Side-chain replacements in an antibody Fv against a Bacillota helix-turn-helix protein

The target is a helix-turn-helix protein from Bacillota, possibly a single domain of it.

Target sequence: MQTEFPERYITLGLKIAYYRKKAGMTQEVLAERIGKSVNFVGQVEGTGTVRGVSLETLFKIAQVLKIPPSKLLEDD

Starting Fv, numbered sequentially along each chain: VH: QVQLQESGPGLVKPSQTLSLTCSFSGFSIGGPVVIVGWIRQPSGKGLEWLAYINFEDKEYYNPSLKSRLTISKDTSKNQVSLKITSVTAADTAVYFCARLLGRFFFYWGQGTLVTVSS VL: DIQMTQSTSSLSASVGDRVTITCRASQRINNKLAWYQQKPGKAVKLLIYYAKILQSGVPSRFSGSGSGTDYTLTISSLQQEDFATYFCQQGYSLSWTFGQGTKLEIK

Predicted starting complex, target first:
């Protein structure tokens, strides 16, 4: 994926992984609960490529992780 | 705007402890995926990573220097510190702090020169 | 440790030239490689990470390529502000290492 904001997507993936682990979930469980493949979750959380995330998917991730979506997007 | 600023003693005598501080603005070092650390560059030489501390307060050290290094984090001051014990002339270098994102150093300070001189 | 080798320590070029800087890892690093620009008295800048992804704000004349052990940084049309020292860094292992640097000078 080409983007003007590669750092934001990398940070988003890292935050998804952080909150997922804090919730005690595997990538497999998160993928199941958001209706996506394990490969999709792996690509979103990974830093080797930039994988886009729709707003709908972002909201589903936040809901499943029981955090406000702002936690995934806020500046540190 | 992300900014990192090193603060150090300038001059340290051999065998003493070198203490460095990095102050951060534009982000909190207490953030959930924030990793910060130290890199140095001796005069005319390449870059050498020294230590980093992650968001779970786990500390990682360059094995060649591990016995002399201590990294610490003060989230309330938004600062990270590095101590190097028993310094010698070989520790003369420009010291940089940096923010790691994933596996790479995305933001660096300008560096502070530390000279170890008898 | 994974050794990073930049075979050229100094390179002379003119504004407008196409410049290529190389970096070799002592083992395969799965594109976990970054390029940095260092100018005296200034903070080091990340240019490229994961071998080929441009950092935000980096001009498109910079590009990265390579795989396995061999990686390159290319400047397609050199500008006055590009005269600096360039370092590669592997992010494959937790014991990160840097190349020794390639200084790009005005011819």
């Amino acid at each position: 994926m080409q983007t003007e904001f590669p750092e934001r997507y990398i940070t988003l993936g890292l935050k998804i992984a952080y909150y997922r682990k804090k919730a005690g979930m595997t990538q497999e469980v998160l993928a199941e609960r958001i209706g996506k493949s394990v490969n999709f979750v792996g690509q979103v959380e990974g830093t080797g490529t930039v994988r886009g995330v729709s707003l709908e998917t972002l909201f589903k991730i936040a809901q499943v992780l029981k955090i406000p979506p702002s936690k995934l997007l806020e500046d540190d | 705007q992300v900014q990192l600023q090193e603060s150090g003693p300038g001059l340290v005598k051999p065998s003493q402890t070198l203490s460095l501080t990095c102050s951060f603005s534009g982000f909190s070092i207490g953030g959930p995926v924030v990793i910060v650390g130290w890199i140095r560059q001796p005069s005319g030489k390449g870059l050498e990573w020294l230590a980093y501390i992650n968001f779970e307060d786990k500390e990682y050290y360059n094995p060649s220097l591990k016995s002399r290094l201590t990294i610490s984090k003060d989230t309330s001051k938004n600062q990270v510190s590095l101590k190097i014990t028993s310094v010698t002339a070989a520790d003369t270098a420009v010291y940089f702090c940096a923010r790691l994102l994933g596996r790479f150093f995305f933001y660096w300070g300008q560096g502070t020169l530390v000279t170890v001189s008898s | 440790d994974i050794q990073m080798t930049q075979s050229t320590s100094s390179l002379s070029a003119s504004v407008g030239d196409r410049v290529t800087i190389t970096c070799r890892a002592s083992q395969r690093i799965n594109n976990k490689l970054a390029w940095y620009q260092q100018k005296p008295g200034k903070a080091v800048k990340l240019l490229i990470y994961y071998a080929k992804i441009l950092q935000s704000g980096v001009p498109s004349r910079f590009s990265g390529s390579g795989s396995g052990t061999d990686y390159t940084l290319t400047i397609s049309s050199l500008q006055q502000e590009d005269f600096a020292t360039y370092f590669c860094q592997q992010g494959y292992s937790l014991s990160w290492t840097f190349g020794q640097g390639t200084k790009l000078e005005i011819k």

All structures and binding effects described here come from computed models of the complex, and none has been measured.

1. Light Gln55Lys replaces a CDR-L2 glutamine that only grazes target Glu7. The predicted consequence is stronger binding than in the starting design, and this variant becomes the incumbent. The lysine also stays at the fringe of Glu7, but light Tyr49 takes over from heavy Tyr107 in hydrogen bonding and packing with that glutamate, and light Ser56 gains a hydrogen bond to the backbone of target Glu4. A positive charge near the carboxylate probably helps even without a salt bridge.

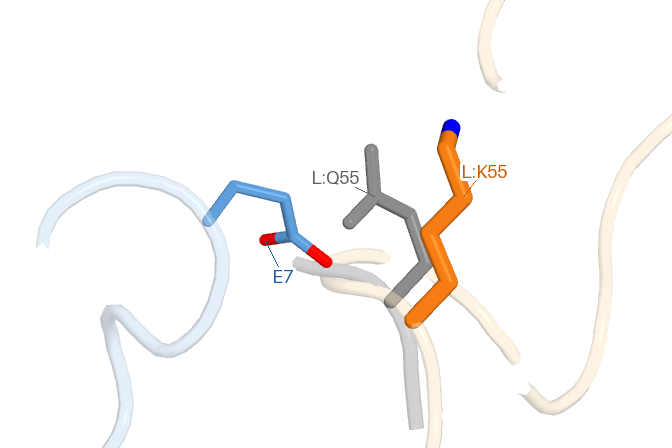
Light Gln55Lys beside target Glu7, with the old side chain in gray, the new one in orange and the target in blue. Here and below, any dashes link polar atoms that lie close in one sampled model; the text counts only contacts that most of the models share.

2. Heavy Phe106Leu changes a CDR-H3 ring that rests against target Glu7. In the model, the variant performs like the incumbent, so phenylalanine stays. Leucine hardly reaches Glu7, light Ser56 loses its bond to target Glu4, and light Ile53 picks up target Thr49. These shifts may roughly cancel.

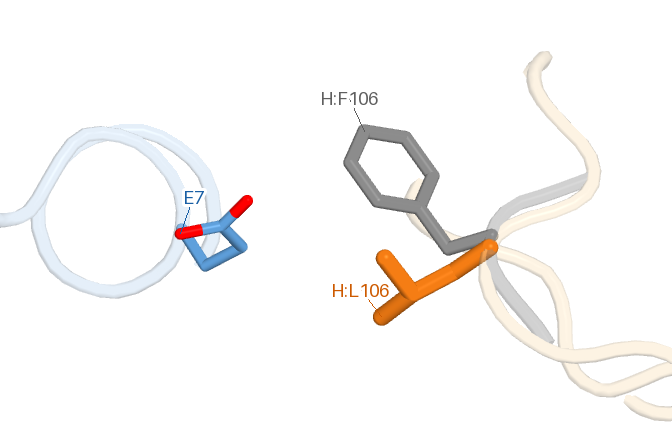
Heavy Phe106Leu with target Glu7.

3. Light Lys32Asn shortens a CDR-L1 residue in marginal contact with target Thr47. In this variant, predicted recognition is about equal to that of the incumbent, which stands. Asparagine makes no persistent contact, suggesting that the lysine's reach and charge contribute little.

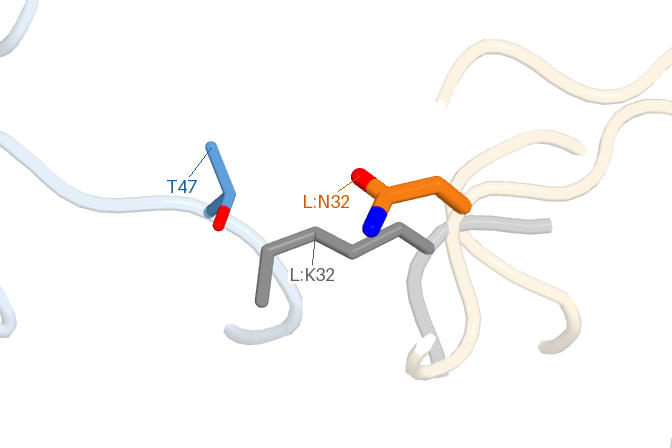
Light Lys32Asn with target Thr47.

4. Light Tyr49Glu exchanges a framework tyrosine that hydrogen bonds to target Glu7 and lies against both Glu7 and Ile10. The replacement gives a severely compromised predicted affinity and is dropped. The complex cannot be modelled reliably, so its contacts are unknown. Losing the ring while bringing a carboxylate near Glu7 is a plausible cause.

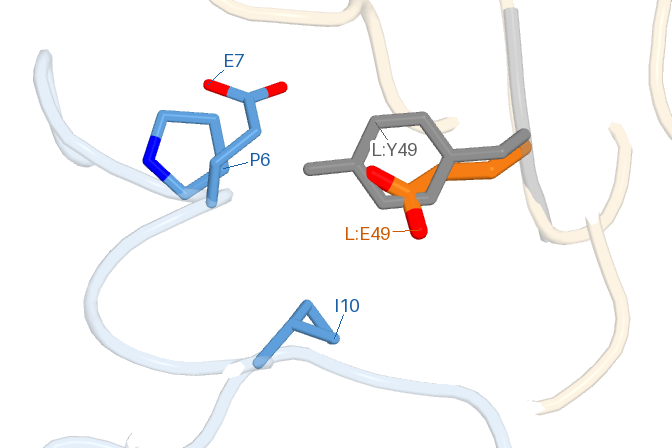
Light Tyr49Glu laid onto the earlier design's pose, with target Pro6, Glu7 and Ile10.

5. Light Lys55Arg revisits the lysine at the edge of target Glu7. The computed result is preserved binding, and the incumbent keeps lysine. Arginine is similarly peripheral, although light Tyr49 adds a hydrogen bond to the Glu7 backbone. The tie suggests that positive charge matters more here than the shape of the group carrying it.

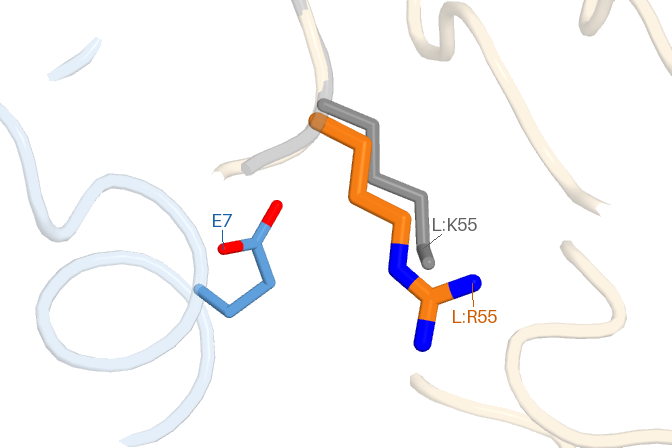
Light Lys55Arg with target Glu7.

6. Heavy Phe106Val puts a short, branched side chain in place of the ring on target Glu7. The variant is predicted to perform much like the incumbent and is not adopted. Valine has no lasting contact with the target, and the bond from light Ser56 to target Glu4 disappears. The ring's packing seems dispensable.

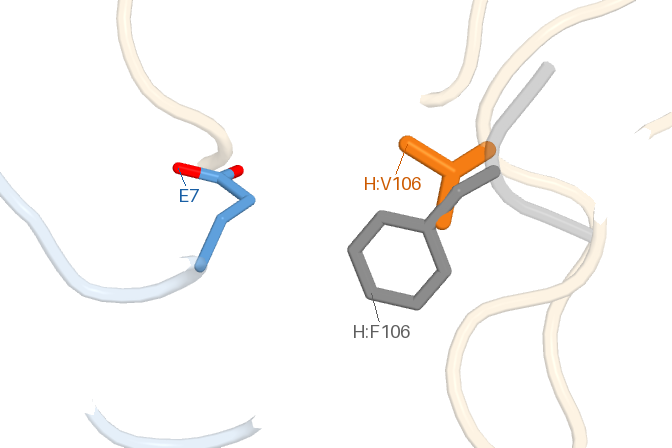
Heavy Phe106Val with target Glu7.

7. Heavy Gly102Val adds a side chain where CDR-H3 just brushes target Leu14. In this variant, modelled recognition improves, making it the new incumbent. Valine packs against target Leu14 and Thr47. It probably fills space between the target's helix and loop with nonpolar surface, and it may also stiffen CDR-H3.

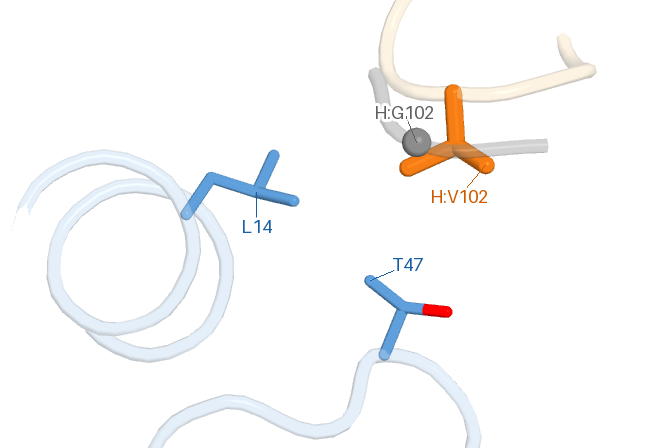
Heavy Gly102Val with target Leu14 and Thr47.

8. Light Ser56Met alters a CDR-L2 serine that hydrogen bonds to the backbone of target Glu4 and engages target Glu7 through both its hydroxyl and its backbone. With methionine introduced, predicted affinity falls, so serine stays. Methionine lies against target Phe5 and Glu7 and keeps the main-chain bond to Glu7, while light Tyr50 gains a bond to the backbone of target Thr47. These contacts apparently do not repay the loss of the hydroxyl's hydrogen bonds.

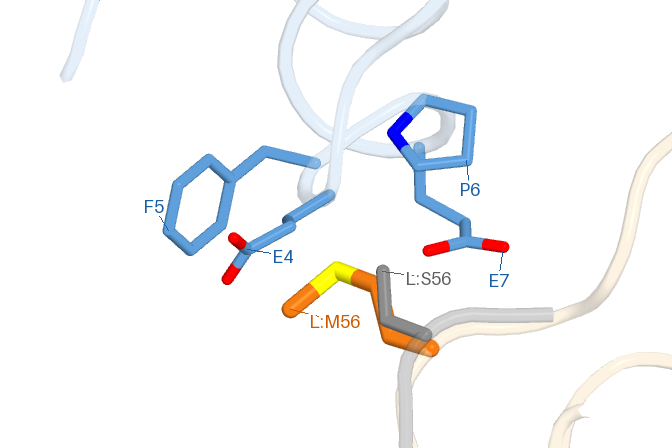
Light Ser56Met with target Glu4, Phe5, Pro6 and Glu7.

9. Heavy Phe27Arg replaces a CDR-H1 ring lying against the target's terminal Asp76. The expected consequence is essentially unchanged binding, and the incumbent holds. Arginine contacts target Asp75 and Asp76, forming a salt bridge with Asp75. Heavy Arg99 engages Asp76 more fully and light Tyr50 bonds to the target Thr47 backbone, but heavy Ser28 and Val34 let go of Asp76. This looks like an even trade.

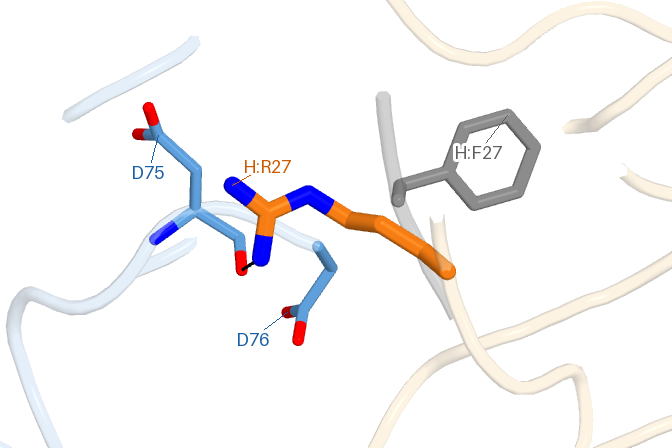
Heavy Phe27Arg with target Asp75 and Asp76.

10. Light Ile53Pro changes the CDR-L2 residue that sits against target Pro6. As modelled, the variant falls far short of the incumbent and is discarded. Proline holds no stable contact, light Tyr49 loses its hydrogen bond and packing with target Glu7, and light Ser56 releases target Glu4. Losses on both sides of the replacement suggest that proline distorts the loop as well as removing a hydrophobic contact.

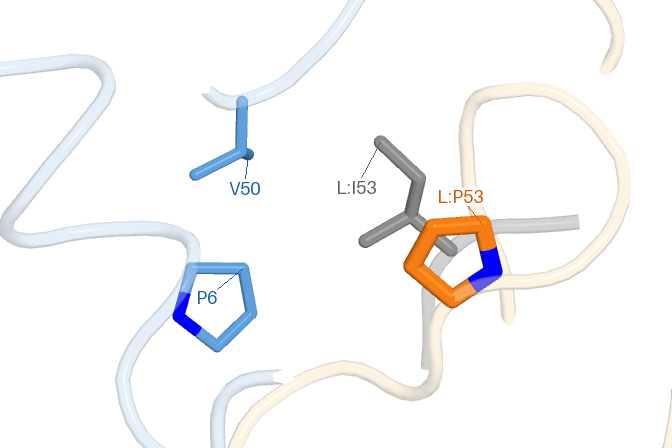
Light Ile53Pro with target Pro6 and Val50.

11. Heavy Leu101Trp enlarges a CDR-H3 leucine that spans target Glu7, Ile10 and Leu14 along one helix face. Predicted recognition is much poorer than in the incumbent, which keeps leucine. Tryptophan still touches Glu7 and Ile10 and hydrogen bonds to target Thr11, and light Tyr50 gains a bond to the target Thr47 backbone. However, neither the tryptophan nor heavy Val102 packs against Leu14, and heavy Ser28 and Val34 lose target Asp76. The indole is probably too bulky to let its neighbours seat properly.

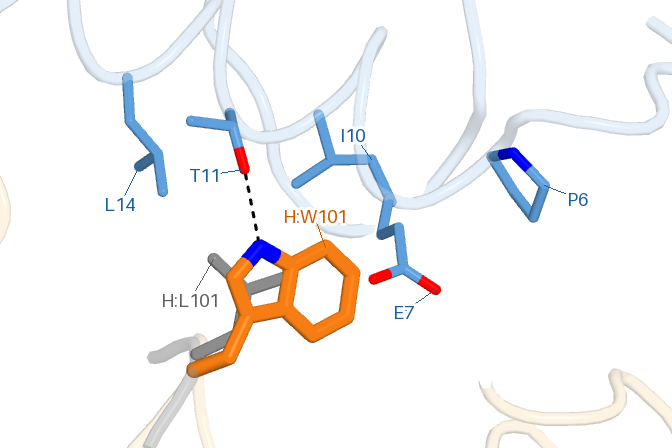
Heavy Leu101Trp with target Pro6, Glu7, Ile10, Thr11 and Leu14.

12. Heavy Phe106Pro substitutes proline for the ring against target Glu7. It gives a sharply reduced computed affinity, leaving the incumbent in place. Proline makes no sustained contact, and light Tyr50 loses its hydrogen bond to target Thr47. Valine gives up the Glu7 contact without penalty in trial 6, albeit before heavy Val102 is present, so the likelier problem is proline's constraint on the CDR-H3 backbone.

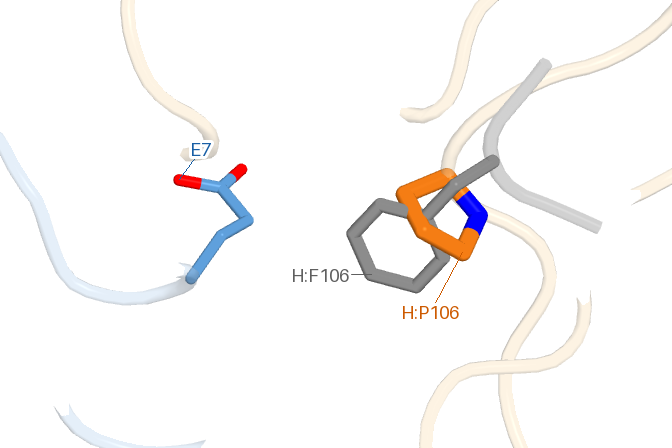
Heavy Phe106Pro with target Glu7.

13. Light Leu54Tyr enlarges a CDR-L2 residue that only skims target Pro6 and Glu7. The predicted effect is weaker binding, and leucine is retained. Tyrosine skims the same residues and nothing else changes at the interface, so the contacts do not explain the loss.

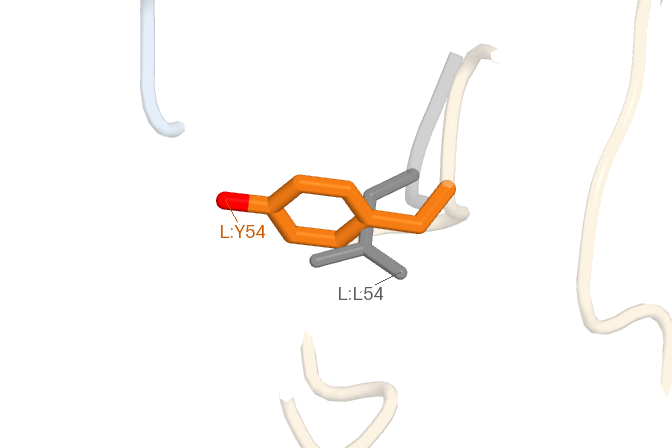
Light Leu54Tyr, with no target residue close enough to be drawn.

14. Heavy Pro32Arg replaces a CDR-H1 proline packed against target Tyr18. The variant is predicted to underperform the incumbent by a wide margin and is set aside. Its placement on the target is too uncertain for contacts to be read. A long, charged side chain may fit poorly against the tyrosine, and the loop may also depend on proline's rigidity.

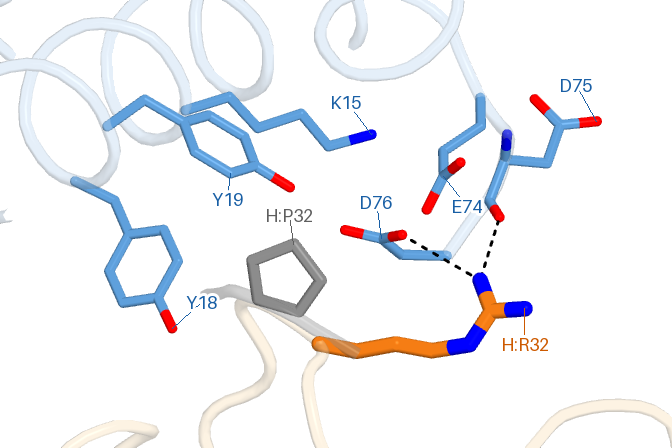
Heavy Pro32Arg with target Lys15, Tyr18, Tyr19, Glu74, Asp75 and Asp76.

15. Heavy Arg99Gly changes the CDR-H3 residue that forms a salt bridge with target Asp76. In this variant, computed recognition is far below the incumbent's, so arginine stays. Glycine makes no steady contact. Heavy Val34 also loses Asp76, heavy Leu101 loses target Glu7, and light Tyr50 loses its hydrogen bond to target Thr47. The salt bridge seems to anchor the target's acidic tail and may help align the wider interface.

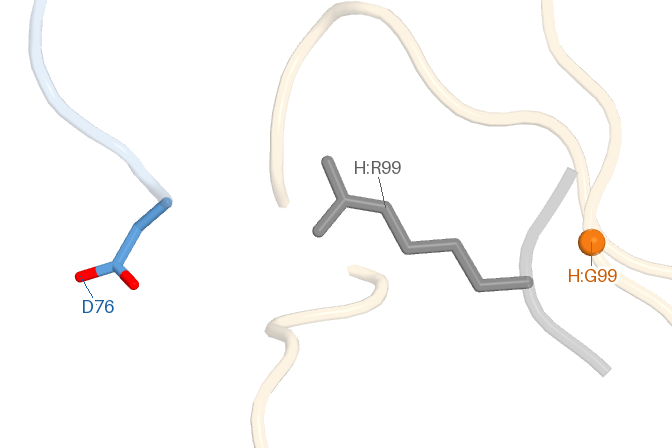
Heavy Arg99Gly with target Asp76.

16. Heavy Phe106Leu again replaces the ring on target Glu7, now with heavy Val102 present. Introduced here, it gives a greatly improved predicted affinity, and the variant becomes the incumbent. Leucine only grazes Glu7, and heavy Val33 regains packing against target Tyr18. Meanwhile, heavy Leu101 comes away from target Glu7 and Ile10, and light Ser56 from target Glu4. These contacts hardly explain so large a gain. Val102 is the only sequence difference from trial 2, which suggests that the two CDR-H3 positions cooperate in seating the loop.

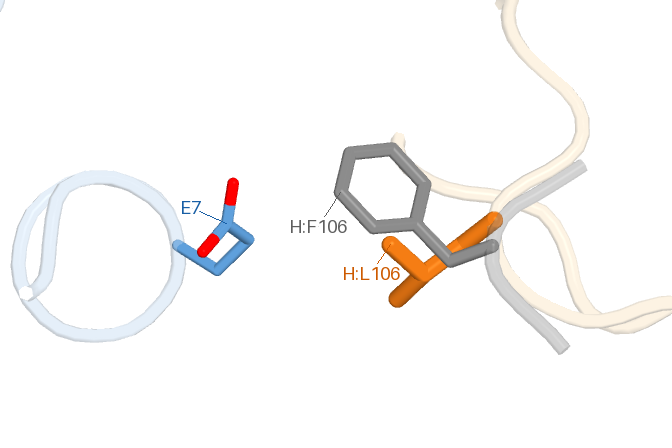
Heavy Phe106Leu with target Glu7.

17. Light Tyr50Lys exchanges a CDR-L2 tyrosine that hydrogen bonds to target Thr47 and covers both Thr47 and Gly48. The modelled consequence is weakened binding, and the incumbent is kept. Lysine touches Thr47 and bonds to its backbone but misses Gly48. Heavy Leu101 recovers target Glu7 and Ile10 and light Tyr49 reaches target Pro6, whereas heavy Val33 loses target Tyr18 and heavy Val102 loses target Leu14. A flat ring probably covers this glycine-containing loop better than a flexible chain does.

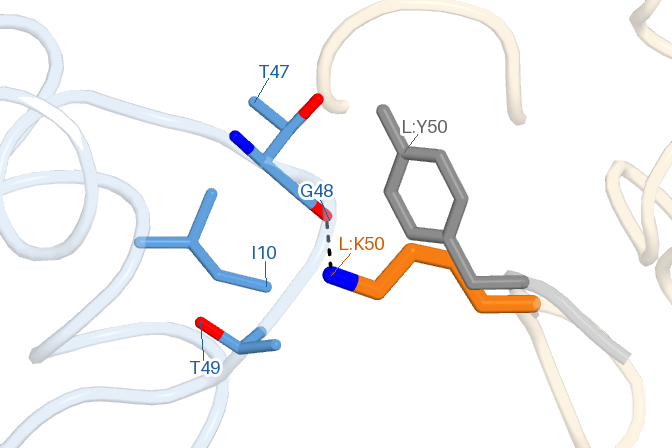
Light Tyr50Lys with target Ile10, Thr47, Gly48 and Thr49.

The best design overall comes from trial 16 and carries light Gln55Lys, heavy Gly102Val and heavy Phe106Leu. It is predicted to bind far better than the starting Fv, and its interface is modelled with confidence.

Final sequence: VH: QVQLQESGPGLVKPSQTLSLTCSFSGFSIGGPVVIVGWIRQPSGKGLEWLAYINFEDKEYYNPSLKSRLTISKDTSKNQVSLKITSVTAADTAVYFCARLLVRFFLYWGQGTLVTVSS VL: DIQMTQSTSSLSASVGDRVTITCRASQRINNKLAWYQQKPGKAVKLLIYYAKILKSGVPSRFSGSGSGTDYTLTISSLQQEDFATYFCQQGYSLSWTFGQGTKLEIK

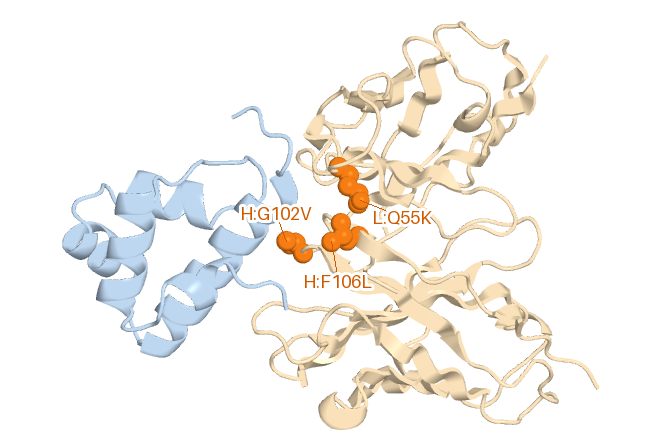
The whole final complex, with the target in pale blue, the binder in pale orange and the side chains that differ from the start as orange spheres.

Around target Pro6, Glu7 and Ile10, the predictions favor a mixture of packing and hydrogen bonding from light Tyr49, Ile53 and Ser56, with lysine or arginine nearby at light 55. Between target Leu14 and the Thr47 loop they favor a compact hydrophobic residue, valine, at heavy 102, while light Tyr50 covers the loop itself. Leucine is preferred at heavy 106 once that valine is present. Further along the helix, target Tyr18 is met by the nonpolar side chains of heavy Pro32, Val33 and Phe55. Target Asp76 calls for the positive charge of heavy Arg99, supported by heavy Phe27, Val34 and the Ser28 backbone.

The predictions disfavor proline at light 53 or heavy 106, large aromatics in place of heavy Leu101 or light Leu54, and removal of the heavy Arg99 side chain. They also count against glutamate at light 49, lysine at light 50, arginine at heavy 32, and trading the light Ser56 hydroxyl for methionine's nonpolar bulk.